A nanobody against a CHC2 zinc finger protein

The surface we are looking at is built mostly from short strands and the loops around them, with charged, polar and aromatic side chains close together. It belongs to a CHC2 zinc finger domain-containing protein from Limosilactobacillus fermentum, and our binder is a nanobody of 123 residues.

Here is the target: MVKDNNYVEQLKGMLPQYLDILGVSTKRPFKCLNPNHMDKTPSMSFDAKDGRHVHCFGCGATLDIFDLIAVNELKSPVIDGPDGKPKVEYSFSEAYNKILQVFNVDAKPILKVNINSLKMNERAN

And here is the starting binder: QVQLVESGGGLVQAGGSLRLSCAASGRTISDYFMGWFRQAPGKERESVAAIDRSLGYTHYADSVKGRFTISRDNSKNTVYLQMNSLKPEDTAVYYCAALDPSLPGGRYGYNYWGQGTQVTVSS

Predicted complex (target, then binder):
């Protein structure tokens, strides 16, 4: 567990920036980002009240940036969680390291977690 | 913690209108994503409409888009579903649901459910 949970919470606050990388506007609904949910019309939206989640009104997925990084960058599986709510299975350390790569965090002074071992800056769109 | 009670269901002729209400108590609806679901006999429960807790974005099933409108009134702690141009295919039990994103999952992703109100559309 990271000893300073404020850094994890700061990364969770970068969800709008990651959505921008995915080409998704936070100002309107968008197609669900759960790969197991094939919706025809937009069913997912950004929760501007907390700034940390997207929520699908069709499949019930509630995903933070770690979940989305795991799905899009690590190809992590999405499984049925409690009562059928989608849950992304991933290694926290892998997702955390991937976030640092995606955002080129070596240049980000707001993150205090030691991440200097990760320098790759790869993007999947 | 939040209690949801639907009302406004009934029998209506095709082409008619109904307005469903979902009165909430115990907690304010402004903290929840709110949705309407329906379940026809022999079918799985399906999402009909939803409204987010922040900017008020709405989502609709394709089968009801343009005919149904979800809204919320935080001062009355109530969510509505205005159903226009009703079709026999809209016959179902309609459920109000609330999602608290801070809680673990619930049925269809929603944590709290009402008991439902029957809507029957005759030809």

Nobody has measured binding here; every structure and outcome is a computed prediction. Residues are numbered sequentially along each chain, not by an antibody scheme. Each mutant is made from, and compared with, the best design so far, which I call the parent sequence. At the outset, the binder cannot be placed reliably on the target.

1. In the I51V+H59R+G109R mutant, predicted recognition of the target is poorer than in the parent sequence. The first two edits lie in CDR2 and the third in CDR3. Neither design settles into a trustworthy position, so contacts cannot tell us why, and we keep the starting sequence.

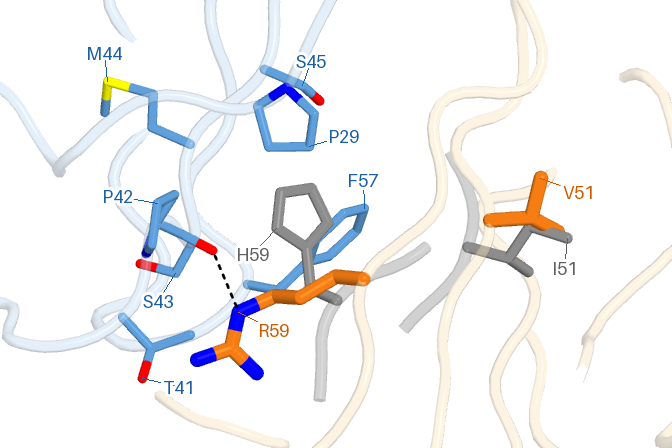
Binder edits H59R and I51V near target P29, S43, S45 and F57, with old side chains in gray, new ones in orange and target residues in blue. Here and below, any dashes link polar atoms that lie close in one sampled model; some don't hold up in repeat predictions, and the text doesn't count them.

2. Let's talk about P101F, in CDR3. It helps predicted binding. The binder now takes up a defined position, with the new phenylalanine lying against target D47, H53, H55 and T62. An aromatic ring reaches farther than proline and plausibly gives those histidines a broad face to rest on. This becomes the parent sequence.

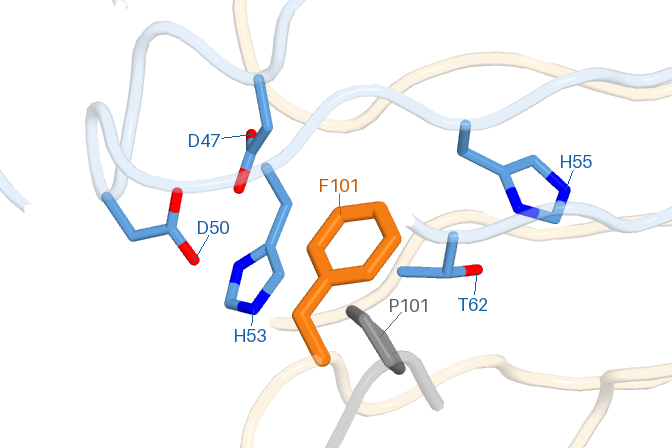
Binder edit P101F among target D47, H53, H55 and T62.

3. For D52E+Y57F+Y108N, computed affinity is similar to that of the parent sequence. In CDR2, residue 52 still grazes target S45, while F57 keeps tyrosine's packing against target K27, R28 and P29 but loses its hydrogen bond to the K27 backbone. In CDR3, residue 108 only brushes target D83 either way. We leave these edits behind.

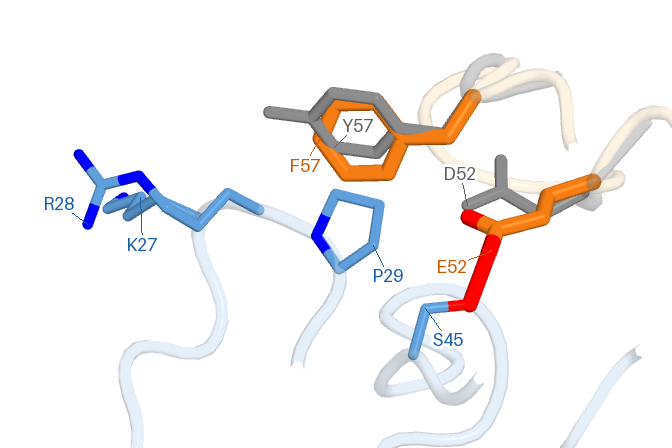
Binder edits Y57F and D52E with target K27, R28, P29 and S45.

4. If F33W+Y57N+Y108W is introduced, binding is expected to improve greatly. In CDR1, F33 rests only on target H55; tryptophan also covers target S45 and D47 and hydrogen-bonds to D47, which a phenylalanine ring cannot do. Binder N57 keeps the bond to the target K27 backbone and the packing on P29. W108 moves from target D83 to light contact with H55, G58, C59 and G60, and binder H59 now meets target S43 and hydrogen-bonds to S45. We cannot credit any single edit, and all three go forward.

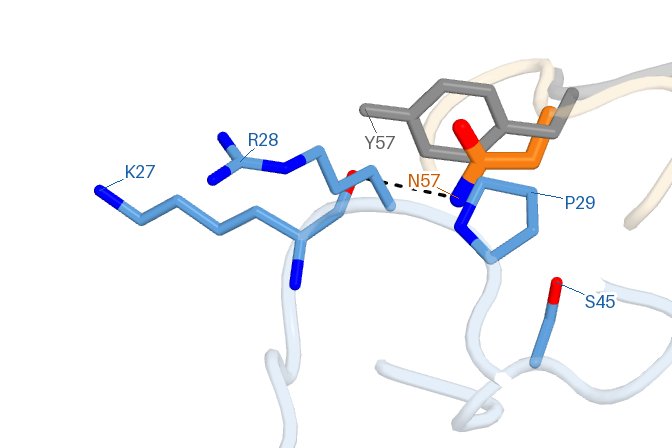
Binder edit Y57N beside target K27, R28, P29 and S45.

5. When introduced into this binder, S30V has essentially no effect on predicted binding. This CDR1 residue hydrogen-bonds to target K49 through its backbone, which valine does too, so the side chain probably matters little. The parent sequence keeps serine.

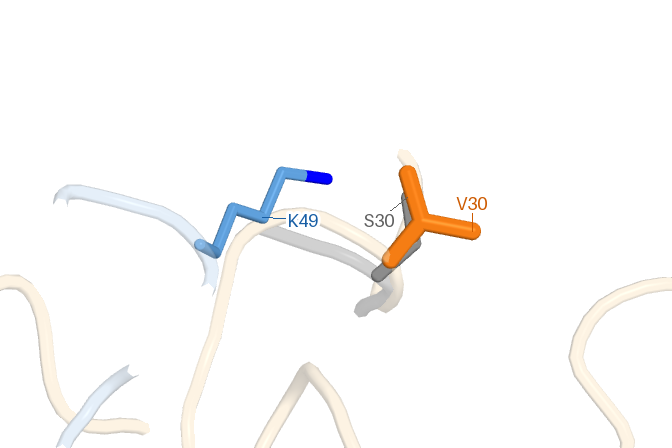
Binder edit S30V next to target K49.

6. In the W108H mutant, modelled recognition is poorer than in the parent sequence. Histidine still skims target H55 and G60, but trades G58 and C59 for a faint contact with D83. Tryptophan's contacts are light too, yet its larger, less polar ring may cover this glycine-rich stretch better. W108 stays.

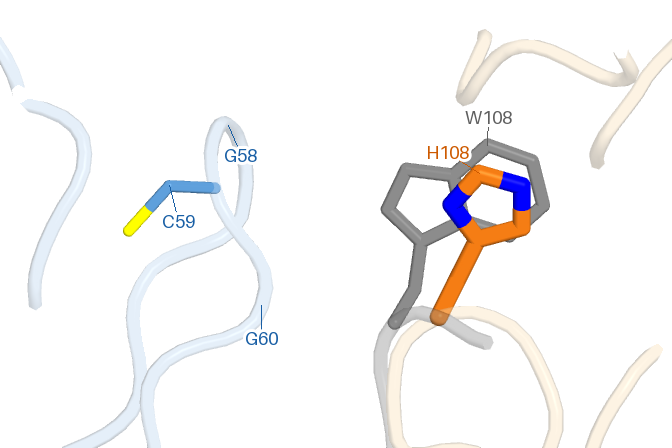
Binder edit W108H with target G58, C59 and G60.

7. Now consider W108Q. It hurts predicted binding. Of the target residues within tryptophan's reach, glutamine brushes only G60. Together with the histidine result, this suggests that a broad, largely nonpolar side chain suits the position, and we again keep tryptophan.

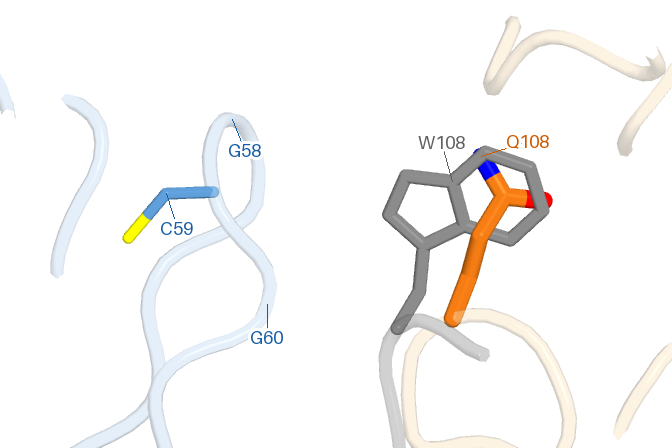
Binder edit W108Q with target G58, C59 and G60.

8. For R53G+S54P+G106L, computed affinity is far lower than for the parent sequence. In the parent's CDR2, R53 forms salt bridges with target D47 and D50, and S54 hydrogen-bonds to the target A48 backbone; in CDR3, G106 grazes target D83 and K85. The mutant has no reliable placement and is dropped. Losing the charge pairing is a plausible cause, but proline or leucine could also distort its loop.

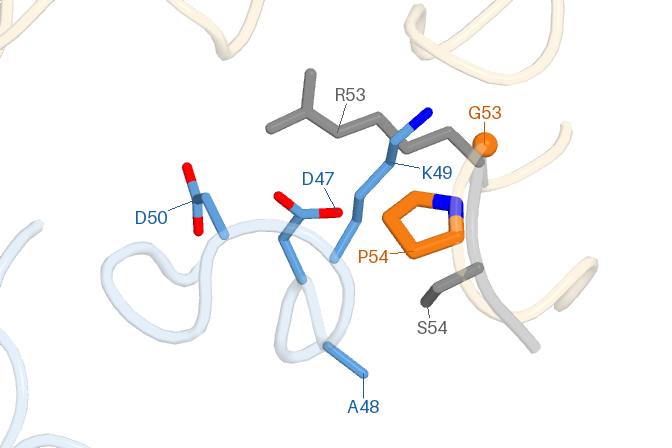
Binder edits S54P and R53G, laid onto the parent's pose, with target D47, A48, K49 and D50.

9. If G105N is introduced into CDR3, binding is expected to weaken. Both residues make only glancing contact with target D83, so the contacts do not explain the result. Perhaps the loop needs a backbone shape that comes more easily to glycine, which we retain.

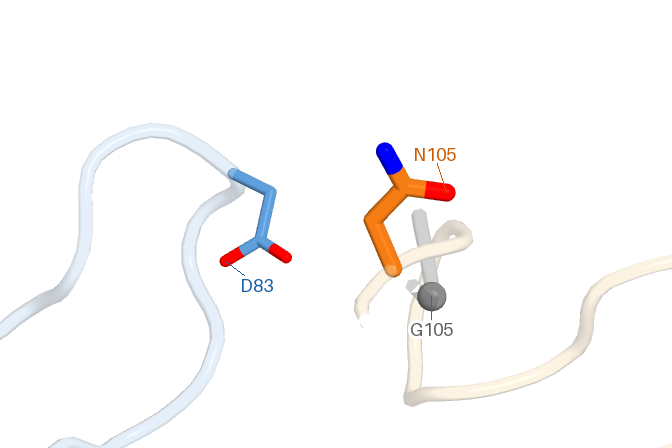
Binder edit G105N near target D83.

10. Put into this binder, S30D+R53V+F101Y severely impairs predicted binding. In the parent sequence, the S30 backbone bonds to target K49, R53 pairs with target D47 and D50, and F101 lies against target H53 and H55. The mutant can no longer be placed with confidence. Removing a positive charge and adding a negative one may be costly near those aspartates, though tyrosine's extra hydroxyl could also contribute. None of these edits is kept.

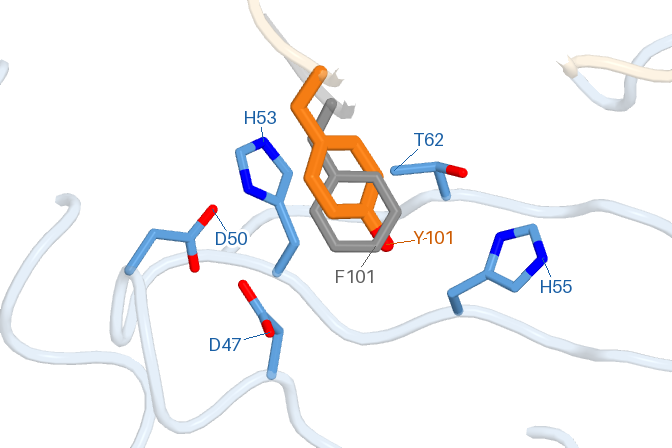
Binder edit F101Y, laid onto the parent's pose, with target D47, D50, H53, H55 and T62.

11. In the G106S mutant, predicted recognition falls below that of the parent sequence. Glycine lightly meets target D83 and K85, whereas serine holds no lasting contact. As at the neighboring position, adding a side chain may restrict the CDR3 backbone, and the glycine remains.

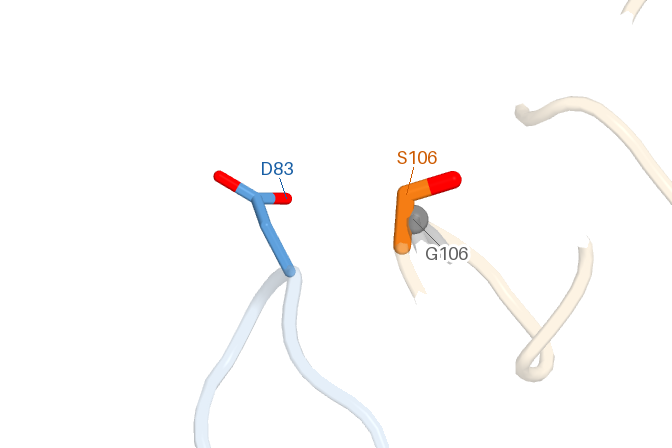
Binder edit G106S near target D83.

12. Let's turn to W33V+L55G+L99A, with an edit in each CDR. It hurts modelled binding badly, leaving no dependable pose. In the parent sequence, W33 covers target S45, D47 and H55, L55 leans on target K27, and L99 also meets target H55. All three replacements are smaller, so lost packing is a likely cause, although we cannot divide the blame. The parent sequence stands.

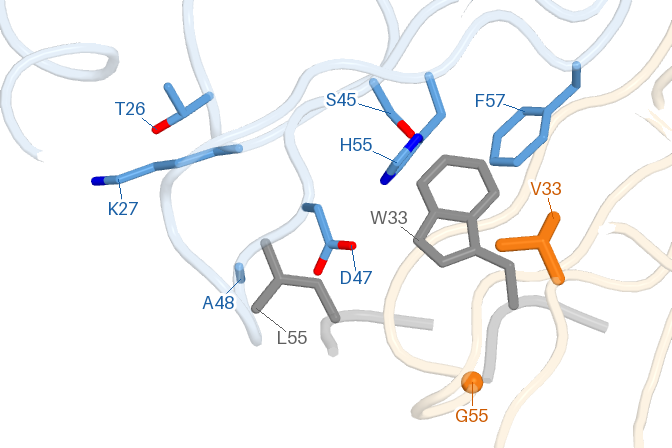
Binder edits W33V and L55G with target K27, S45, D47 and H55.

13. For R107N, in CDR3, computed affinity is lower than for the parent sequence. Arginine just reaches target D83, while the shorter, neutral asparagine makes no consistent contact. A loose attraction between opposite charges may be what is lost. We keep R107.

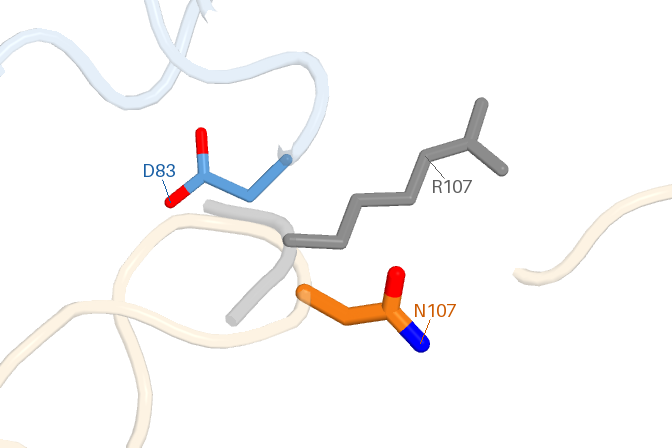
Binder edit R107N near target D83.

14. If N111D is introduced, binding is expected to improve. Neither residue at this CDR3 position stays in contact with the target, but the binder shifts. Its framework S47 gains a hydrogen bond to the target F57 backbone, and its G106 pairs backbone to backbone with target T62. In exchange, binder S54 loses its bond to target A48, binder L55 and N57 lose their packing on target K27 and P29, and binder R53 approaches the like charge of target K49. The benefit appears indirect, perhaps through loop shape. This is our new parent sequence.

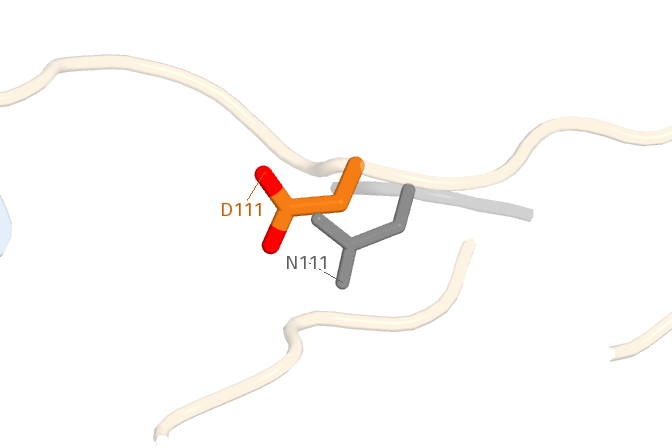
Binder edit N111D, with no target residue close enough to be drawn.

15. When introduced into CDR3, Y110V greatly impairs predicted binding. Tyrosine lies against target H55, and valine finds no stable partner. The binder shifts, gaining CDR2 packing on target K27, R28 and P29 but losing the bond from its S47 to target F57 and the packing of its R53 on target D47. The ring may help hold the binder's orientation, and Y110 stays.

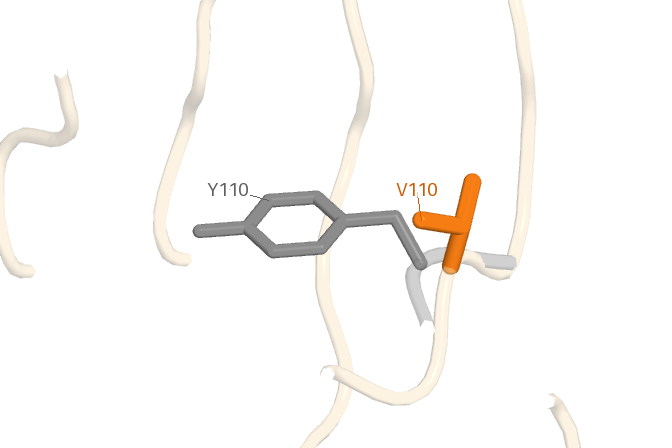
Binder edit Y110V, with the parent laid onto the new pose and no target residue close enough to be drawn.

16. In the A50V mutant, modelled recognition is about equal to that of the parent sequence. Either small hydrophobic side chain at this CDR2 position rests on target F57. Binder Y110 gains a hydrogen bond to target H55 without a clear overall benefit, so we keep alanine.

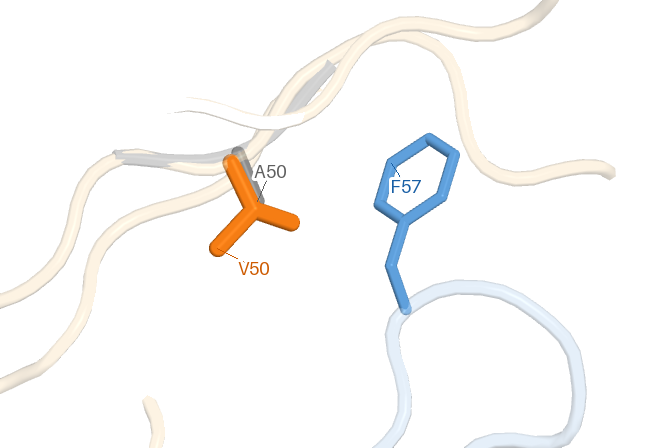
Binder edit A50V against target F57.

17. Let's talk about L99F, in CDR3. It hurts predicted binding severely. Leucine meets target H55, and phenylalanine extends to T62 and K85 as well, while CDR2 gains packing on target K27, P29 and S43. However, the binder's G106 backbone loses its hydrogen bonds to target T62 and D67. The bulkier ring may wedge the loop away, at a cost the added packing cannot repay. We retain leucine.

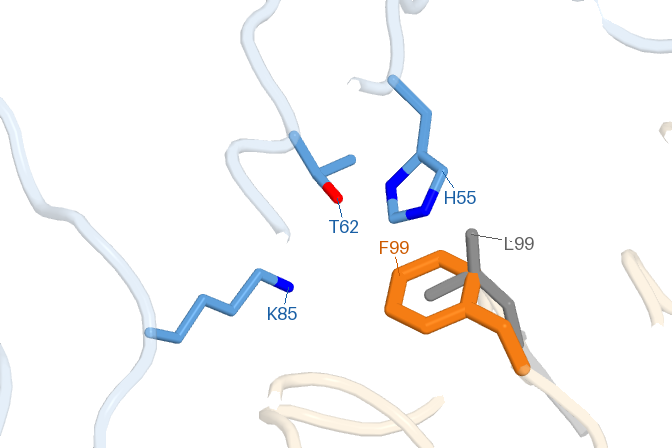
Binder edit L99F with target H55, T62 and K85.

The best design overall is mutant 14, which carries F33W+Y57N+P101F+Y108W+N111D. Its interface is confidently modelled, and it is predicted to bind far better than the start.

Here is its sequence: QVQLVESGGGLVQAGGSLRLSCAASGRTISDYWMGWFRQAPGKERESVAAIDRSLGNTHYADSVKGRFTISRDNSKNTVYLQMNSLKPEDTAVYYCAALDFSLPGGRWGYDYWGQGTQVTVSS

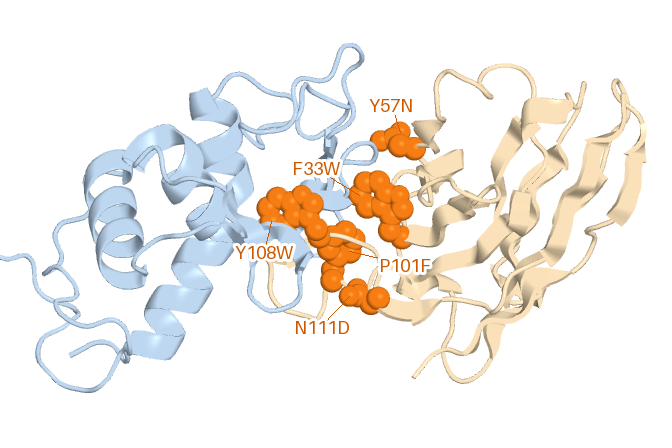
The whole final complex, with the target in pale blue, the binder in pale orange and side chains that differ from the start as orange spheres.

So what does this target want? The predictions favor aromatic and hydrophobic packing around target H55, supplied by binder W33, F101, Y110 and L99, with leucine preferred to phenylalanine at 99. They favor tryptophan at binder position 108, which in the final pose nestles against target C59, G60, A61, L63, V78, P86 and K87. Target F57 is met by binder S47, H59 and a small hydrophobic residue at 50.

The favored design also matches charges, pairing binder R53 with target D47 and D50, and binder D31 with target K49, although no mutant isolates either pairing. Its CDR3 backbone makes hydrogen bonds too, from G106 and R107 to target T62 and from G109 to target G60, in the pose that comes with aspartate at binder position 111.

The predictions argue against replacing binder G105, G106 or R107, at least with the residues tried in the earlier pose, and against shrinking W108 or Y110. They also disfavor extra packing when it comes at the expense of CDR3's backbone hydrogen bonds to the target.